The target is a DUF2164 domain-containing protein from Pseudomonadota. Its binding site is a largely helical surface, with aromatic and aliphatic side chains bordered by acidic and polar ones.

Target sequence: MPACTPLDMRFTGESMAIELDKDVRDRAIASLQRYFTENLEEPIGNLQAGALLHFFVEEVGPAIYNLAIADAQSSLHARVAELDIDCHQAPFGYWKKTPVRKR

Starting design, an 88-residue minibinder: SNMSPRERRQAQSTTRFAIGQTDKVFEAFVDHARAGLLSERQREVTLALLERVYEKLEAFARAAESPALVARARASKRELERELREAS

The predicted pose of the binder on its target:
Amino acid sequence: MPACTPLDMRFTGESMAIELDKDVRDRAIASLQRYFTENLEEPIGNLQAGALLHFFVEEVGPAIYNLAIADAQSSLHARVAELDIDCHQAPFGYWKKTPVRKR
Amino acid sequence: SNMSPRERRQAQSTTRFAIGQTDKVFEAFVDHARAGLLSERQREVTLALLERVYEKLEAFARAAESPALVARARASKRELERELREAS
Repeated sequence: MPACTPLDMRFTGESMAIELDKDVRDRAIASLQRYFTENLEEPIGNLQAGALLHFFVEEVGPAIYNLAIADAQSSLHARVAELDIDCHQAPFGYWKKTPVRKR
Repeated sequence: SNMSPRERRQAQSTTRFAIGQTDKVFEAFVDHARAGLLSERQREVTLALLERVYEKLEAFARAAESPALVARARASKRELERELREAS
């Protein structure tokens, strides 16, 4: 039986083909160029900034995505643990409704 | 090489930036691993990504004609791999 899971599609690289909107891409390139000019004192060209952006999106992007998923999983796990505490009922409480002290 | 001195400086500057930022991304994975927040499978996938990404960074450092940046990329990879493996 074929399993239709999003993970299988992501493993084949289909979810890795996220394309930045042109406006977002242009702003990122301008931001990189500004950073190099102002903070590194080494102006870079539009093509160099584009190549750098491409590297981060295509090569480092999967790692950033996986880190975000790990964060989301951790947050969800913590909330599930809180539910167990908040919703826990003491077992075997039937015989303890009328307390009887032993000596 | 065919690069002008300016082109070489720019290639080295972009490569240095890329290594530094990539280091921070994988340092965050090390922090997660140390906190017990990565499964064994997630750690294995992270190690595979680390290998591929730093292979690219080393290639960029070679193209930028910087033995120092090659050495830095290799050192970062070794240290991050060690830390990820030890954080189980």

All structures and binding outcomes described here are computed predictions, and none comes from an experiment. Each variant carries mutations in the template, the best binder design up to that point.

## Variant 1

F to L at position 17 and H to Y at position 32 together give far lower predicted affinity. In the template, binder F17 lies against target L32, Y35, F36, L52 and F56, while binder H32 touches target L67 and hydrogen-bonds to D71. The variant cannot be placed reliably on the target. Leucine may fill the aromatic cluster poorly, but neither mutation is tested alone.

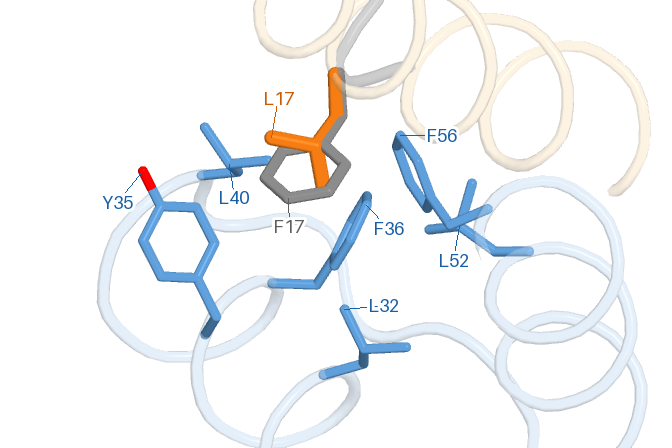
F to L at position 17, overlaid on the template's pose, with the old side chain gray, the new one orange and target residues including Y35, F36 and F56 blue. Only one of the repeated predictions is pictured each time, with dashes for its possible hydrogen bonds; the text counts only contacts that most of the models share.

## Variant 2

With V to I at position 25 and V to A at position 53, predicted affinity is higher. Binder I25 keeps valine's contacts with target V60 and I64, and its extra carbon may fill this nonpolar patch better. Position 53 only grazes the target before and after, while binder R52 gains a contact with target E59. Either mutation could be responsible, and both enter the template.

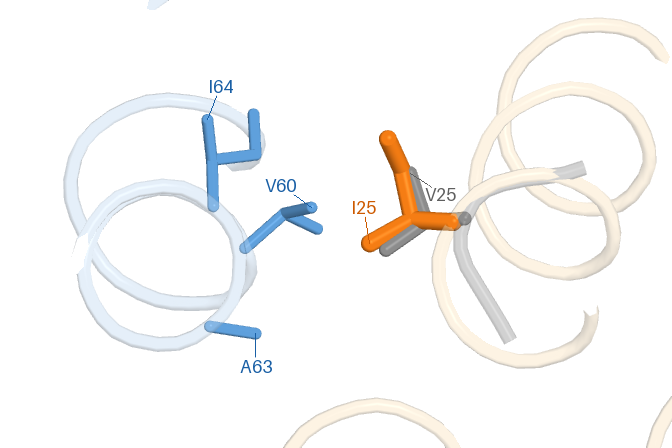
V to I at position 25, with target V60, A63 and I64.

## Variant 3

Q to M at position 21 is expected to give a weaker binder. Both side chains rest on target F56, so the contacts do not explain the difference. The template keeps Q21.

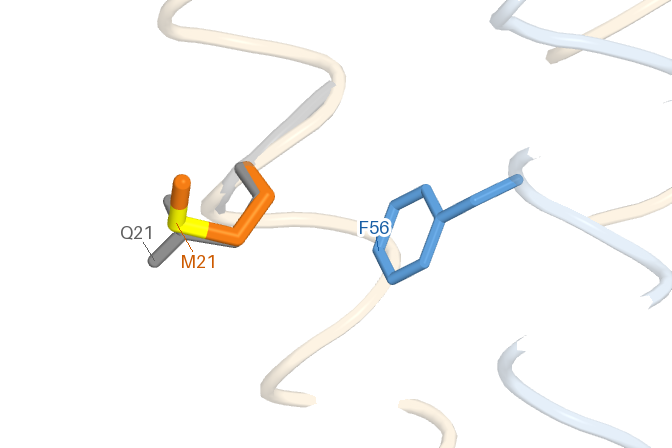
Q to M at position 21, beside target F56.

## Variant 4

F to T at position 17 lowers predicted affinity sharply, and no dependable complex emerges. Small, polar threonine probably cannot replace the phenyl ring among target Y35, F36 and F56. This single mutation shows that the prediction depends heavily on binder F17, which stays.

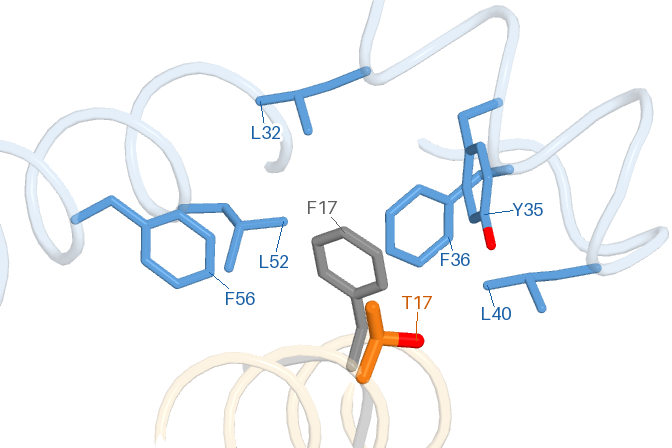
F to T at position 17, overlaid on the template's pose near target Y35, F36 and F56.

## Variant 5

Combining F to I at position 17 with A to G at position 28 is expected to make a far weaker binder. The template's F17 meets the target's aromatic cluster and its A28 meets target L67, but the variant's placement is uncertain. Isoleucine lacks a flat ring and glycine tends to destabilize helices, so either could contribute. Neither is kept.

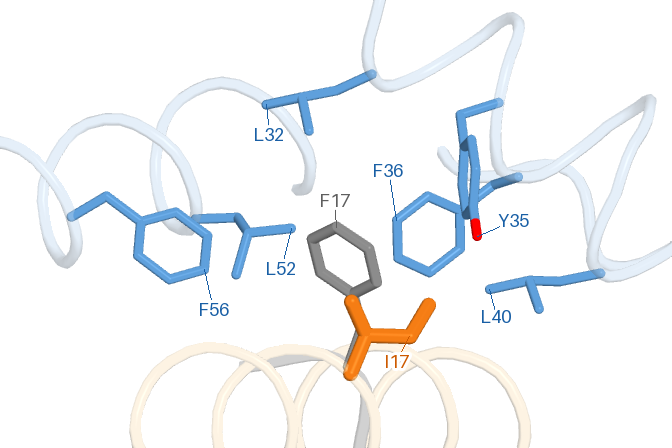
F to I at position 17, overlaid on the template's pose near target Y35, F36 and L52.

## Variant 6

Predicted affinity is higher with H to R at position 32. The contact with target L67 remains, and the hydrogen bond to target D71 becomes a salt bridge. Arginine plausibly suits this spot by combining a nonpolar stem with a positive tip. Elsewhere, binder R6 gains a salt bridge to target E42, binder S13 loses its packing there, and binder A18 reaches target F56. R32 joins the template.

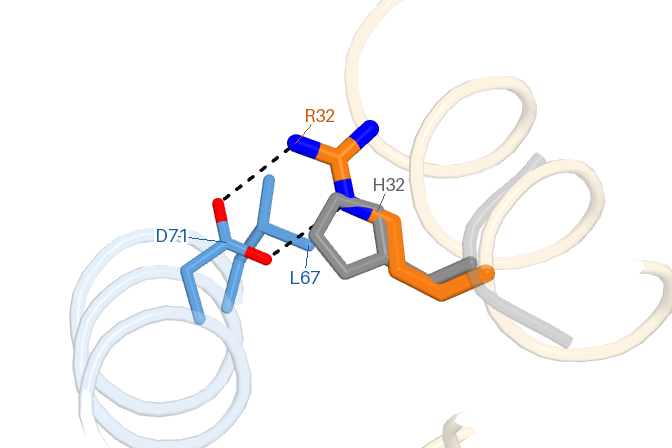
H to R at position 32, with target L67 and D71.

## Variant 7

R to I at position 6, paired with F to V at position 60, gives much lower predicted affinity. Binder R6's salt bridge to target E42 and binder F60's packing against target F55 both disappear, and neither replacement makes a lasting contact. Lost charge, shorter reach or both may be the cause. The template is unchanged.

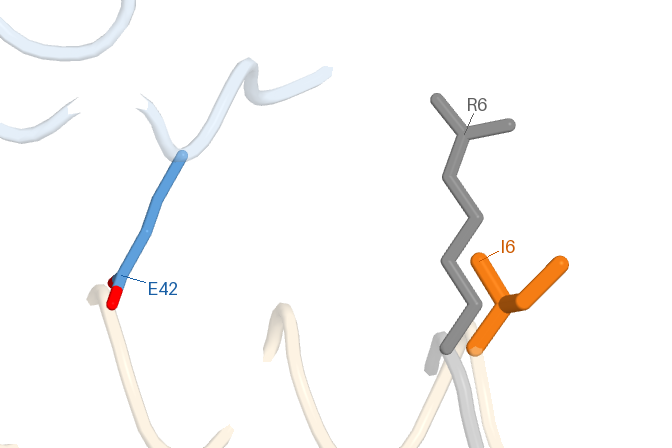
R to I at position 6, with target E42.

## Variant 8

The variant with Q to L at position 10 and A to K at position 18 is expected to be a far weaker binder and is discarded. It has no well-defined bound position. In the template, binder Q10 hydrogen-bonds to target Q48 and the backbone of P43, which a leucine side chain cannot do. Binder A18 sits against target F55 and F56, where a long, charged lysine may also fit badly.

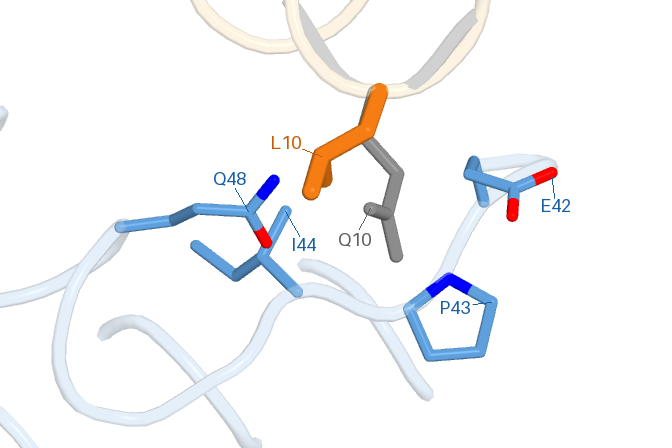
Q to L at position 10, overlaid on the template's pose near target E42, P43, I44 and Q48.

## Variant 9

F to Y at position 17 and R to E at position 32 lower predicted affinity greatly, leaving no trustworthy model of the complex. Tyrosine would bring a hydroxyl into the target's hydrophobic cluster, and glutamate would face a like charge at target D71. Both explanations are plausible, and neither mutation is retained.

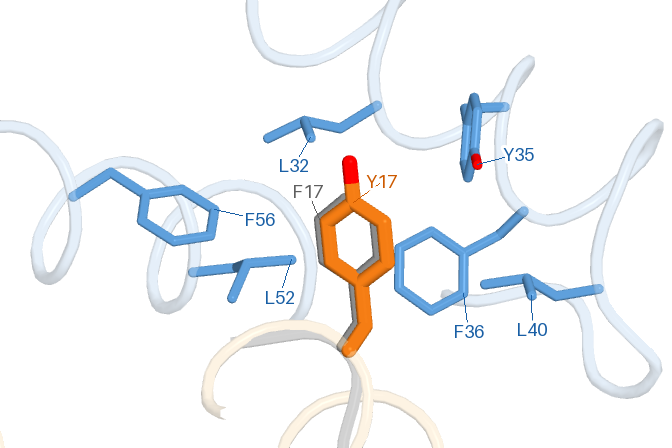
F to Y at position 17, overlaid on the template's pose near target F36, L52 and F56.

## Variant 10

For Q to R at position 21 with A to N at position 28, predicted affinity is far lower. Binder R21 still meets target F56, but N28 only brushes target L67, where alanine packs. Binder A18 also loses target F56, and binder F29 loses target N66. Added charge and polarity may be unwelcome on these nonpolar surfaces. The template stands.

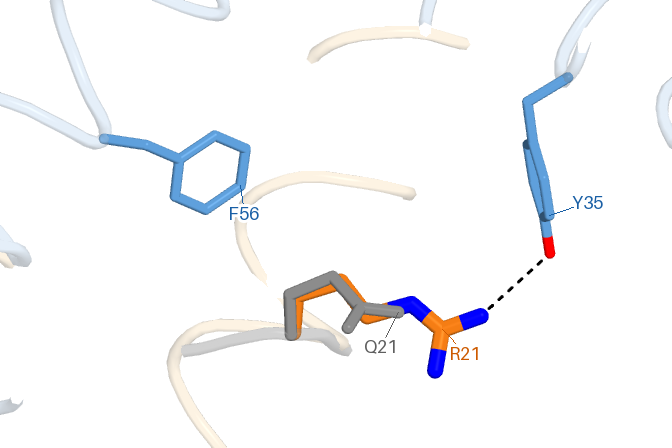
Q to R at position 21, with target Y35 and F56.

## Variant 11

S to Y at position 13 plus F to I at position 29 is expected to yield a weaker binder. Unlike the marginally engaged serine, binder Y13 touches and hydrogen-bonds to target E41, and binder A53 now meets target E59. However, binder Q10 and T14 lose packing against target E42 and I44, respectively, and binder I29 keeps target A63 and L67 but loses N66. The losses may outweigh the gains, and the pair is dropped.

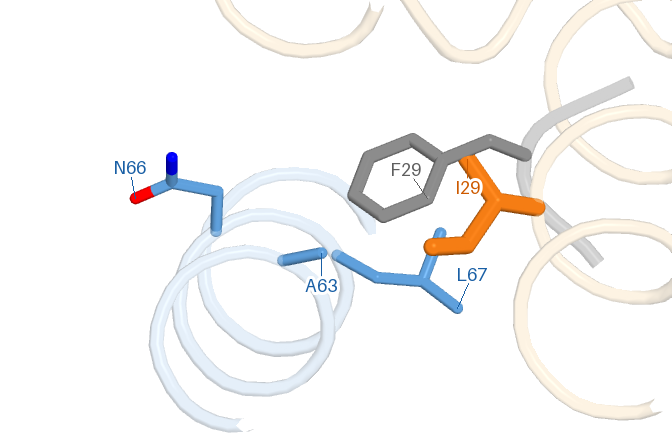
F to I at position 29, with target A63, N66 and L67.

## Variant 12

F to H at position 29 plus F to M at position 60 is expected to yield a stronger binder. Binder H29 preserves the ring's contacts with target A63, N66 and L67 and adds a hydrogen bond to the A63 backbone. Binder M60 still lies against target F55, and binder I25 gains target A63. The hydrogen bond may help, though the mutations' effects cannot be separated. Both are carried forward.

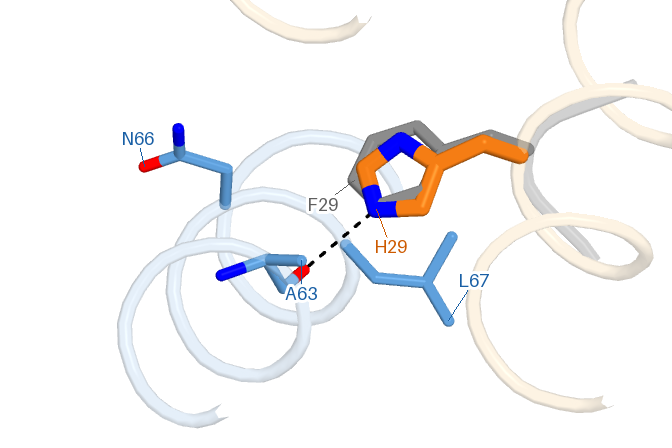
F to H at position 29, with target A63, N66 and L67.

## Variant 13

R to W at position 9 and F to L at position 26 result in much lower predicted affinity. Binder R9's salt bridge to target E42 gives way to a glancing contact, and binder Q10 also stops packing there. Binder L26 lacks phenylalanine's contact with target A63. Either site could account for the decline, and the template keeps R9 and F26.

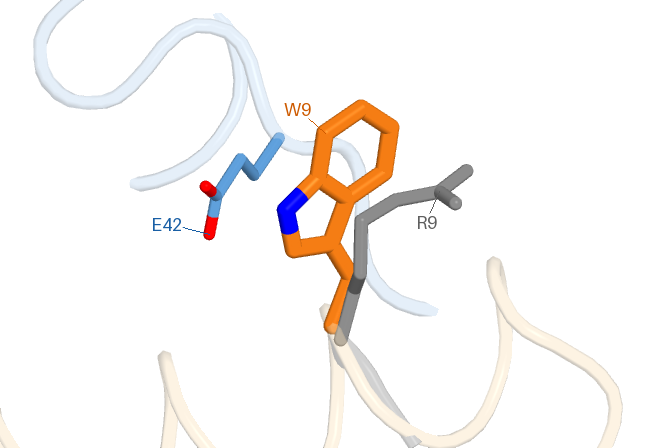
R to W at position 9, with target E42.

## Variant 14

On its own, H to I at position 29 lowers predicted affinity. Isoleucine touches target A63 and L67 but gives up N66 and the backbone hydrogen bond. Binder A18, I25 and A28 also lose target F56, A63 and L67, respectively. As in variant 11, a ring seems to fit here better than a branched chain, and H29 stays.

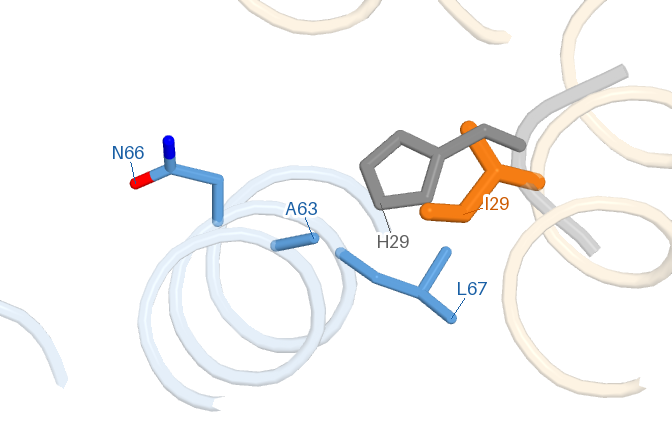
H to I at position 29, with target A63, N66 and L67.

## Variant 15

With I to K at position 25, the design is expected to be a far weaker binder, and its docked position is unresolved. Binder I25 covers target V60, A63 and I64, where lysine would probably bury an unpaired charge. The template retains isoleucine.

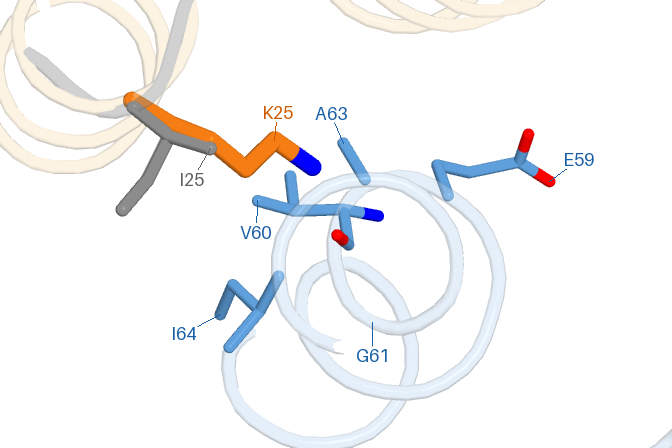
I to K at position 25, overlaid on the template's pose near target V60, A63 and I64.

## Variant 16

After F to S at position 17 and K to A at position 56, predicted affinity is far lower, and no bound arrangement is convincing. Serine would leave the target's aromatic cluster largely unfilled, while alanine probably cannot reach target F55 and E59 as binder K56 does. Variant 4 suggests that losing F17 could suffice. Neither mutation is adopted.

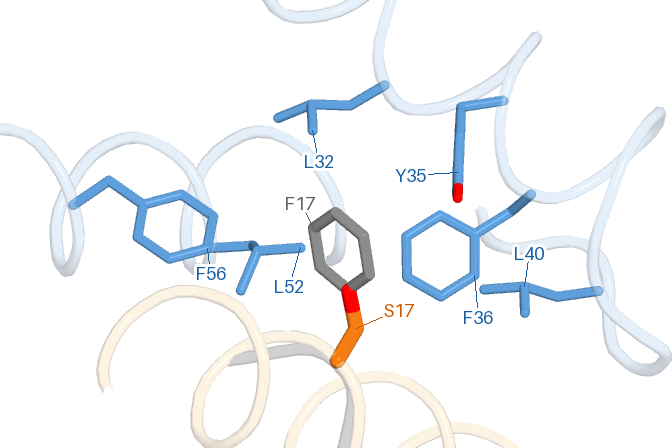
F to S at position 17, overlaid on the template's pose near target Y35, F36 and F56.

## Final design and target preferences

The best design is variant 12: SNMSPRERRQAQSTTRFAIGQTDKIFEAHVDRARAGLLSERQREVTLALLERAYEKLEAMARAAESPALVARARASKRELERELREAS

It carries V to I at position 25, F to H at 29, H to R at 32, V to A at 53 and F to M at 60. Its predicted affinity is far higher than the starting design's, and its interface is modelled with confidence.

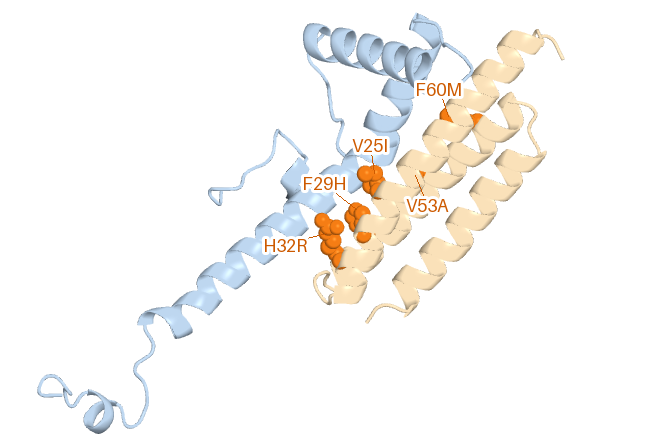
The final complex, with the target pale blue, the binder pale orange and side chains that differ from the start as orange spheres.

The predictions favor a binder whose first helix lays a mostly nonpolar face along the site. They support phenylalanine at position 17 against target Y35, F36, L52 and F56, and an aliphatic residue such as isoleucine at 25 against target V60 and I64. Glutamine is preferred to methionine at 21, and histidine to isoleucine at 29.

At the acidic ends of the site, they favor arginine at 32 opposite target D71 and, less certainly, arginines at 6 and 9 near target E42. Paired mutations also give tentative support to glutamine at 10, alanine at 18 and 28, phenylalanine at 26, and a side chain at 60 long enough to reach target F55. The predictions argue against replacing binder F17, placing charge on the hydrophobic patches, or removing positive charge opposite the target's acidic residues.